Designing a minibinder against a Tetragenococcus halophilus acyltransferase

The target is an acyltransferase from Tetragenococcus halophilus, possibly a single domain of it. The site is its N-terminal stretch, where two strands flank a polar loop.

Target sequence: MYIGKTRNSKVEVKVTLHNNSLVFFNDGCTFNKSSTFIASEGKDIVVGRDVMFSSGCWLRNSDVHMIYDENKRRINESSDIIIGDHVWVGQNSYILKGSCIGSGSIIGLGSVVAKNIETNSSNAGNPVKKIKDHIFWDRQSSHFFVEKDTKKIKYM

Starting binder, 65 residues: RFPEVVEVRVGDFDVTIRVRRRDDGSVDLWITFDPNPDAPSPPSEVAIPVFVRLTDGDVEIEVEE

Folding the sequences together gives this model.
């Protein structure tokens, strides 16, 4: 497991590792209260730079139990989760196995993600659906909003 | 519930890693970074990168300075 440089004044992260799985957080990630990351069966959770995790996020790359079809073939193998840079993961969101989340995207509060998410898109729901393309978001609280400062926002 | 605890001071932070080993060979980690008493408010530096390695029966923690 690896945690890069974080901007938080306090960090709390819960991680489960199994069978040489990697949980990797690149620099600039932030964690607003406890979030949980479960990496099983040698599959990884890889997080890019400057990702904002809101409170109560759950990332699981495994169902933790086997599911078989009528031919006794396993149908629910674990699969990597990959998060790009500058992603906003909304409060109480679930990111499931095999999800690839594009840089600059938003996952809305309470969403369930089990698919690929396009870069610079806003998404929400269970199952998650794209709301808007061609967006970008800013870490600054809206309580400090000043219209003239919008020229300083970095597009990710 | 977390019988194994590792504590290390890293720059402006006290890092605590609480470890629970399960019978199925999985390992739970509960990791906290707290500003140490001598740190500025807010801390002038972000937490230094922390690497946690799990081997059979061992938890190794490396801190890059």
């Amino acid at each position: 497991m690896y945690i890069g440089k974080t901007r938080n004044s306090k960090v709390e992260v819960k991680v489960t590792l199994h069978n040489n799985s990697l949980v990797f957080f690149n620099d600039g990630c932030t964690f607003n209260k406890s979030s949980t990351f479960i990496a099983s069966e040698g599959k990884d959770i890889v997080v890019g730079r400057d990702v904002m995790f809101s409170s109560g996020c759950w990332l699981r790359n495994s169902d933790v139990h086997m599911i078989y079809d009528e031919n006794k073939r396993r149908i629910n193998e674990s699969s990597d989760i990959i998060i790009g840079d500058h992603v906003w993961v909304g409060q109480n969101s679930y990111i499931l196995k095999g999800s690839c989340i594009g840089s600059g995207s938003i996952i809305g509060l309470g969403s369930v993600v089990a698919k690929n998410i396009e870069t610079n898109s806003s998404n929400a729901g269970n199952p998650v659906k794209k709301i808007k393309d061609h967006i970008f978001w800013d870490r600054q609280s809206s309580h400090f909003f000043v219209e003239k400062d919008t020229k300083k926002i970095k597009y990710m | 519930r977390f019988p194994e605890v590792v504590e290390v001071r890293v720059g402006d932070f006290d890092v605590t890693i609480r470890v629970r080993r399960r019978d199925d060979g999985s390992v739970d980690l509960w990791i906290t970074f707290d500003p140490n008493p001598d740190a500025p408010s807010p801390p002038s530096e972000v937490a230094i990168p922390v690497f946690v390695r799990l081997t059979d029966g061992d938890v190794e923690i490396e801190v890059e300075e």

All structures and binding effects here are computed, and none has been tested by experiment.

The binder's third strand forms backbone hydrogen bonds with target V11, V13, V15 and L17, and its fourth with target M1 and I3. Each round makes substitutions in the current lead, the best binder so far.

Which way does binding move with A47V and E64L?

Result: predicted binding deteriorates sharply. Binder A47, in a loop, grazes target K5, while E64, on the fifth strand, grazes target Y2. The variant cannot be placed reliably, so its contacts offer no explanation. The starting design stays.

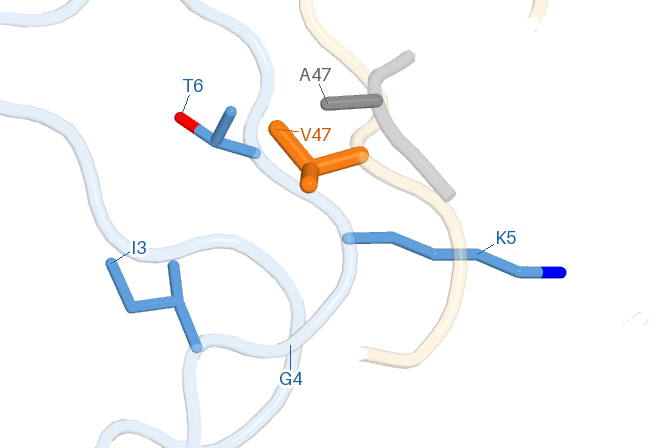
A47V near target I3, G4, K5 and T6, with the variant overlaid on the earlier pose, the old side chain gray, the new orange and target residues blue. Each close-up shows one of several predicted models, with close polar atoms joined by dashes; a bond that most other predictions lack is treated as absent in the text.

Would D24Y with A47S bind better or worse than the current lead?

Result: far worse, by prediction. Both loop positions trade faint contacts for hydrogen bonds, Y24 to target H18 and S47 to the backbone of target G28. But the binder shifts, losing packing on target M1 and a hydrogen bond to target E12, which may outweigh the gains. Neither substitution is kept.

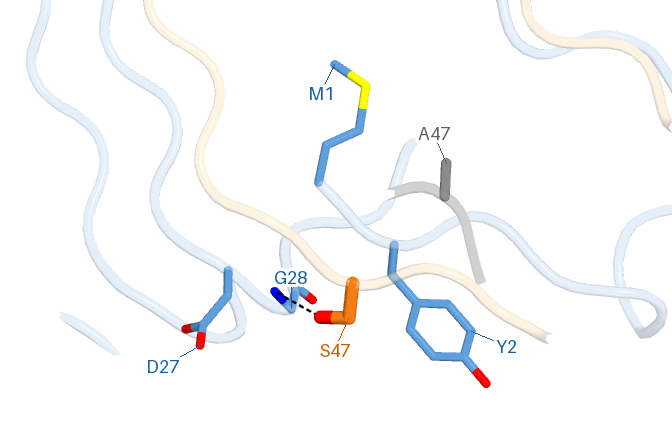
A47S near target M1, Y2, D27 and G28, with the old binder overlaid on the new pose.

Does F33I weaken or strengthen binding?

Result: it strengthens predicted binding and joins the lead. This third-strand position gives up target I3 but keeps its packing and backbone bond with target V11. Binder V46 gains a backbone bond with target N8, and binder V52 settles against target M1. A smaller, strand-favoring side chain may let its neighbors fit more closely.

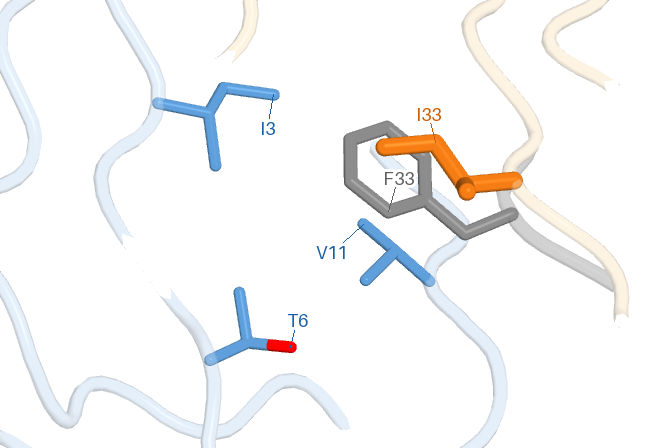
F33I beside target I3, T6 and V11.

Which binds more strongly, P49V or the current lead?

Result: neither; they look equivalent in the model. On the fourth strand, valine keeps proline's contacts with target Y2 and G4 and adds target K5, without evident benefit. Proline stays.

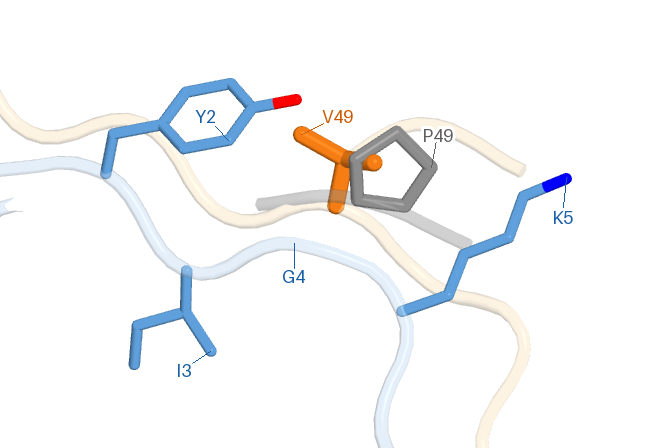
P49V beside target Y2, I3, G4 and K5.

Is the I31V variant predicted to be the better binder?

Result: no, predicted comparable. Either third-strand residue rests against target M1 and V13 and bonds to the latter's backbone, so isoleucine's extra carbon seems dispensable. The lead is unchanged.

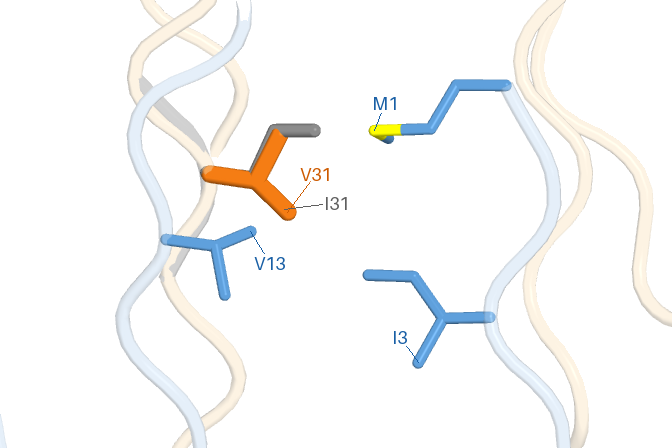
I31V beside target M1, I3 and V13.

How does binding change when I31V comes with D58R?

Result: predicted binding improves, and both are carried forward. Position 31 keeps its contacts, while binder V46, P49 and F51 gain packing on target K10, K5 and M1, respectively. Since I31V alone is neutral, D58R appears to matter, by itself or in combination. Its own contacts cannot say why, as neither residue at this fifth-strand position steadily touches the target.

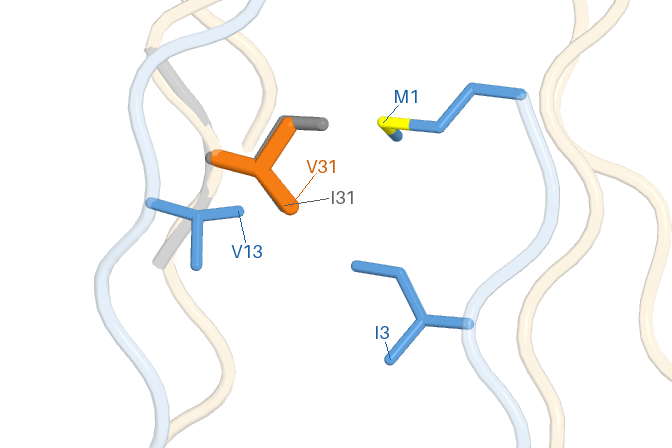
I31V with target M1, I3 and V13.

Would V27A with I33T bind better or worse?

Result: the prediction is far worse, and both are dropped. In the lead, these third-strand residues pair with the backbone of target L17 and V11; the variant has no dependable pose. Shrinking one hydrophobic side chain and making another polar may undermine the strand, though their effects cannot be separated.

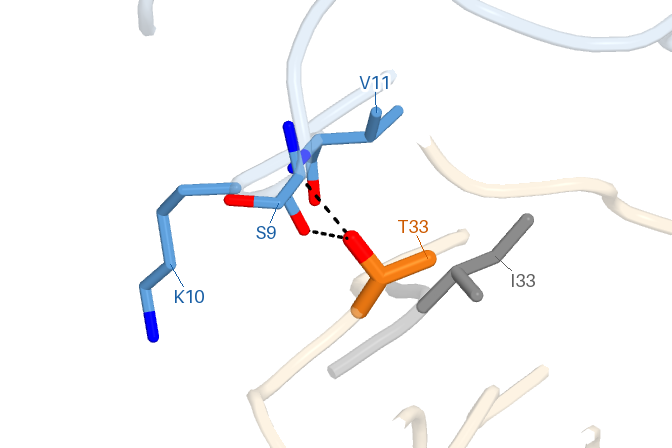
I33T near target S9, K10 and V11.

Do G25N and E45Y weaken or strengthen binding?

Result: they weaken modeled binding, so the lead holds. On the third strand, N25 hydrogen-bonds to target N19, where glycine only skimmed target L17 and H18. In the loop, tyrosine extends glutamate's contact with target R7 to target K5 and T6. However, binder V46 loses its backbone bond with target N8 and its packing on target K10 and V11, possibly a poor exchange.

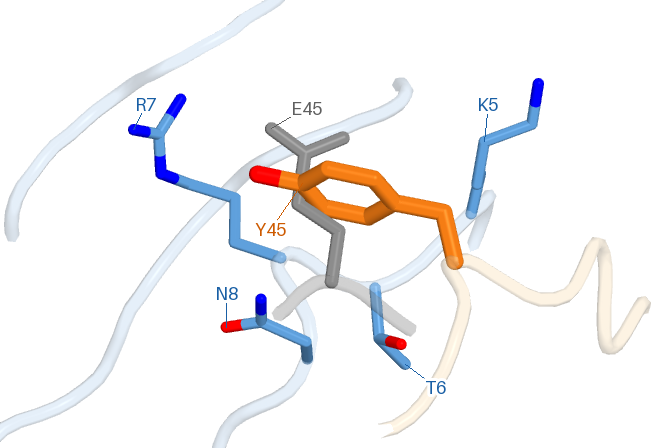
E45Y near target K5, T6, R7 and N8, with the old binder overlaid on the new pose.

How does D24E with A47P rank against the current lead?

Result: the lead is predicted to bind more strongly and stays. Position 24 goes from brushing target H18 to a backbone hydrogen bond with it, position 47 still skims target K5, and binder F51 loses target M1. Proline might constrain the loop unfavorably, but it is not tested alone.

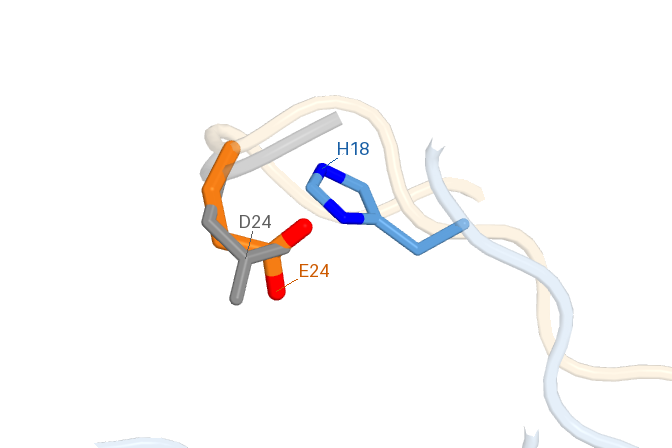
D24E beside target H18.

Is A47V alone predicted to make a better binder?

Result: no, predicted comparable, and alanine stays. Both residues hardly reach target K5. This casts suspicion on E64L in the first round, although the lead has changed since then.

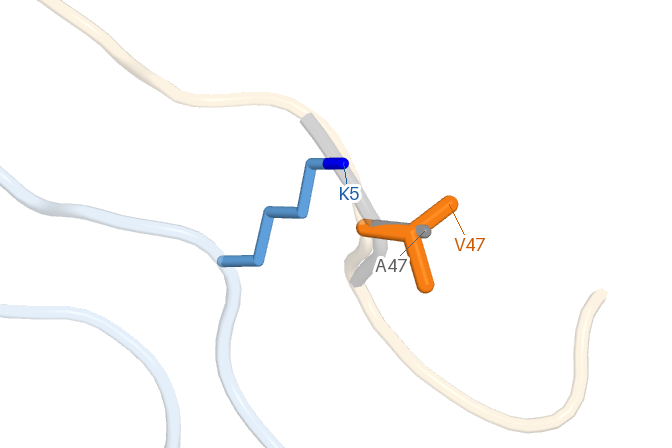
A47V beside target K5.

In which direction do V31I and P49D take binding?

Result: computed binding deteriorates greatly, and neither is kept. Position 31 retains its contacts. Where proline simply packed, D49 hydrogen-bonds to target Y2 and K5 and forms a salt bridge with that lysine, but it also approaches target D27. Charge repulsion and the cost of stripping water from aspartate may outweigh the new bonds.

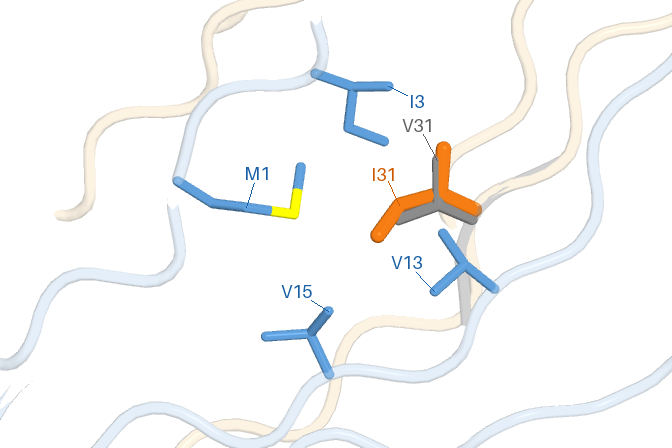
V31I beside target M1, I3, V13 and V15.

Would D24A with V52T bind better or worse?

Result: much worse in the model, so the lead stands. Position 24 remains marginal at target H18, and T52, on the fourth strand, keeps valine's backbone bond and packing with target M1. Binder P49 and F51 lose target K5 and M1, respectively. A hydroxyl may suit the greasy methionine poorly, though D24A could contribute.

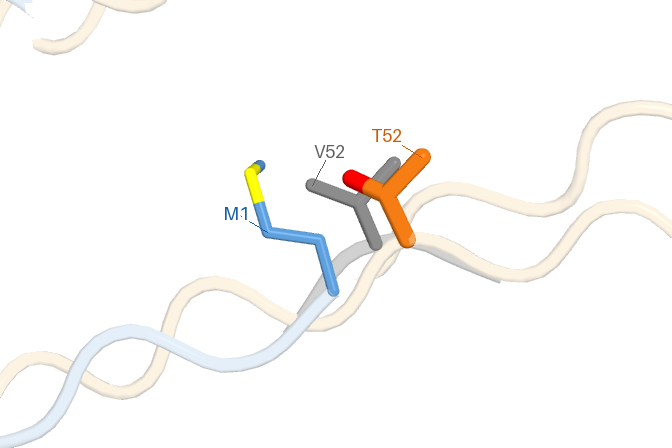
V52T beside target M1.

Do V50E and V52T strengthen or weaken binding?

Result: they greatly weaken predicted binding and are discarded. The two valines pair with the backbone of target I3 and M1, whereas their replacements make no lasting contact and the binder shifts. Polar side chains here probably disfavor pairing of the fourth strand.

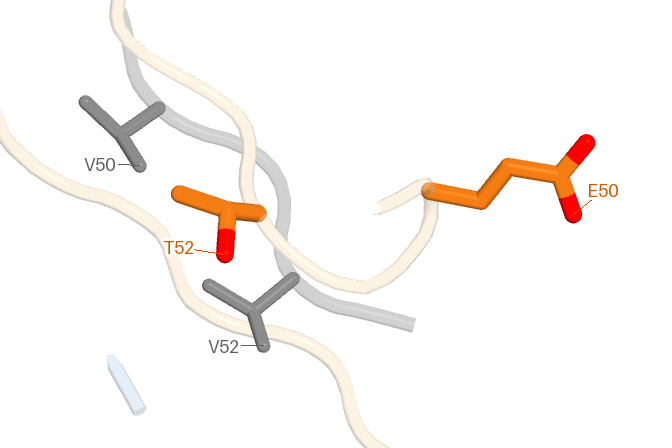
V50E and V52T, with the old binder overlaid on the new pose and no target residue near enough to draw.

Which binds more strongly, L29I with E45D or the current lead?

Result: the lead is expected to bind more strongly and is retained. On the third strand, I29 keeps the backbone bond with target V15 and adds packing on target M1 and L17, while binder D45 still meets target R7. Binder V31, V46 and F51 lose packing on target V13, K10 and M1, respectively, perhaps outweighing those additions and a new salt bridge from binder D34 to target K10.

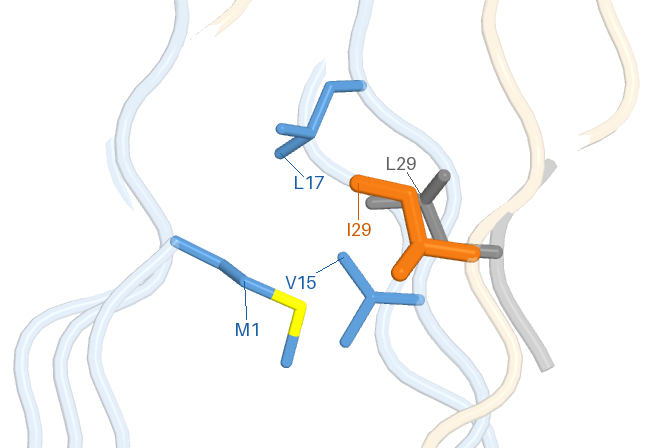
L29I beside target M1, V15 and L17.

Is D28E with V46A predicted to be the better binder?

Result: no, predicted far worse, and both are dropped. On the third strand, E28 touches target T16 without aspartate's hydrogen bond. In the loop, A46 keeps the backbone bonds with target T6 and N8 but lacks valine's packing on target K10 and V11. Either loss could matter.

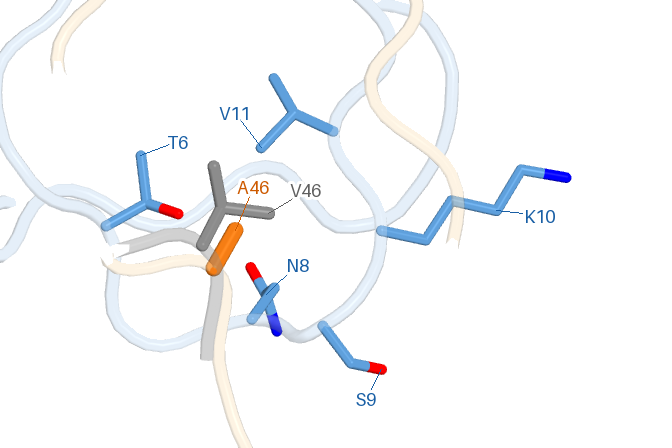
V46A beside target T6, N8, S9, K10 and V11.

Which way does F51I move binding?

Result: no directional change is predicted, and the lead remains. This fourth-strand position keeps target Y2 and lets go of target M1. That same loss therefore seems unlikely to explain earlier setbacks by itself.

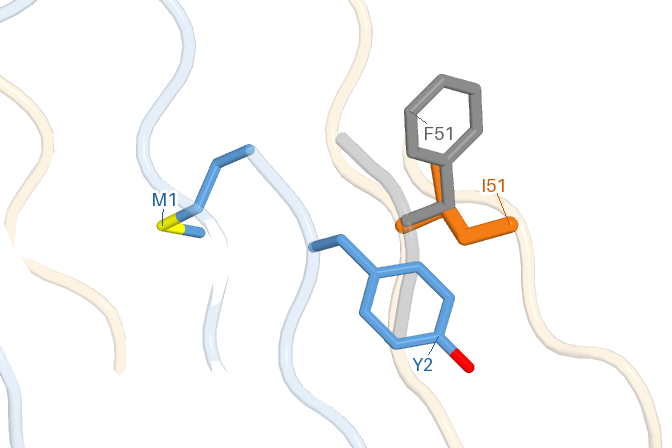
F51I beside target M1 and Y2.

Would D34P with V52A bind better or worse?

Result: far worse, as computed, so neither is adopted. Position 34, on the third strand, loses its faint contact with target K10, while A52 still pairs with and touches target M1. The binder shifts, and its loop loses contacts with target R7, N8 and K10. Proline's rigid backbone or alanine's smaller surface could be responsible.

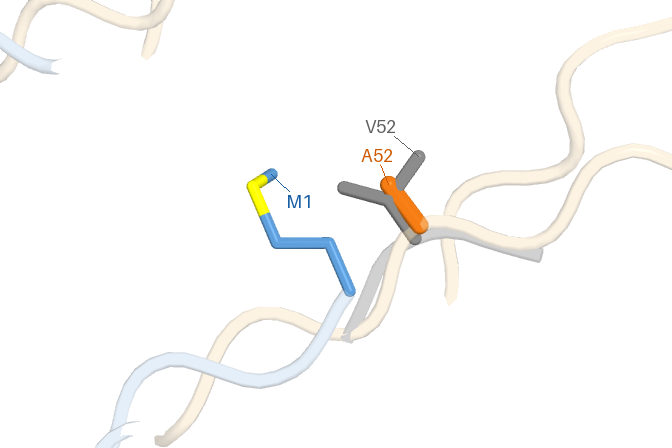
V52A beside target M1.

Do D28W and S44L weaken or strengthen binding?

Result: they weaken modeled binding severely, and the lead stays. W28 preserves a hydrogen bond to target T16 and adds packing. In the loop, L44 gains a backbone bond with target S9, which serine only brushed. Yet binder V46 moves from target K10 and V11 to target S9, suggesting that added bulk unseats the loop.

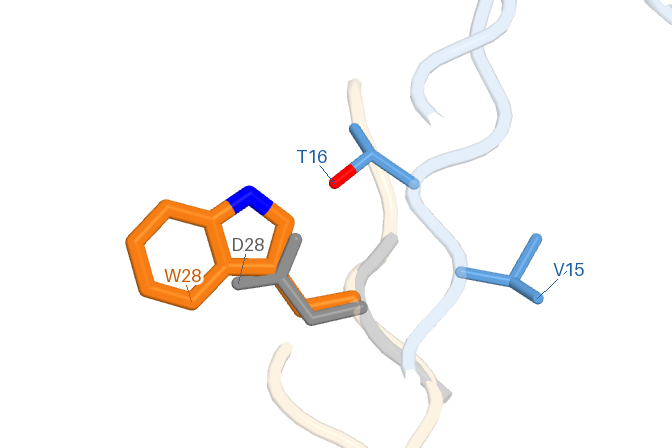
D28W beside target V15 and T16.

How does P49V with F51A rank against the current lead?

Result: the variant is predicted to be stronger and becomes the lead. V49 adds target G4 to proline's contacts with target Y2 and K5. A51 only grazes target M1 and Y2, where phenylalanine packed, and binder V31 loses packing on target V13. P49V was neutral on an earlier lead and F51A is untested alone, so the credit belongs to the pair. The contacts do not readily explain the gain.

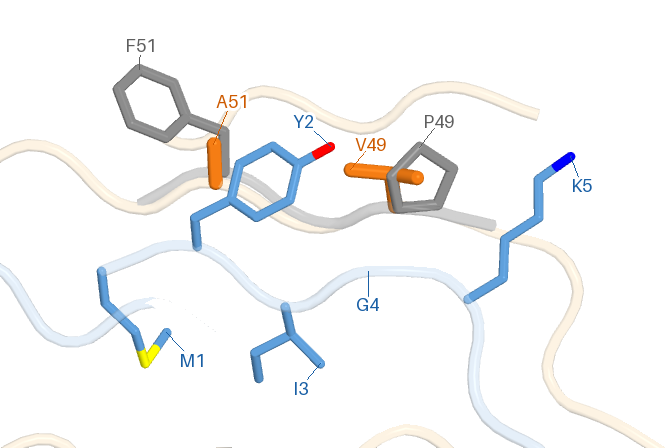
P49V and F51A beside target M1, Y2, I3, G4 and K5.

This design is the best overall. It carries I31V, F33I, P49V, F51A and D58R, has a confidently modeled interface, and is predicted to bind far better than the start.

Final sequence: RFPEVVEVRVGDFDVTIRVRRRDDGSVDLWVTIDPNPDAPSPPSEVAIVVAVRLTDGRVEIEVEE

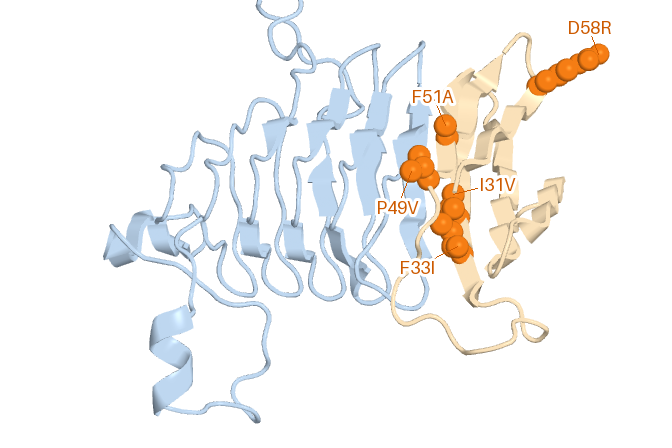
The final complex, with the target pale blue, the binder pale orange and side chains that differ from the start as orange spheres.

What, then, does this target want? The predictions favor backbone pairing along both of its strands: binder positions 27, 29, 31 and 33 with target L17, V15, V13 and V11, and binder 50 and 52 with target I3 and M1. They favor moderately sized hydrophobic side chains there, with isoleucine over phenylalanine at 33. Binder V46 holds the intervening target loop, binder D28 hydrogen-bonds to target T16, and binder W30 lies on target E12 and K14. Valine at 49 with alanine at 51 is also favored, as is arginine at 58 with valine at 31.

The warnings come from paired substitutions and are less certain. The predictions argue against polar residues at binder 33, 50 and 52, negative charge at 49, alanine at 46 or 52, and larger residues at 28. They also disfavor new contacts that come at the cost of strand pairing or the loop's grip.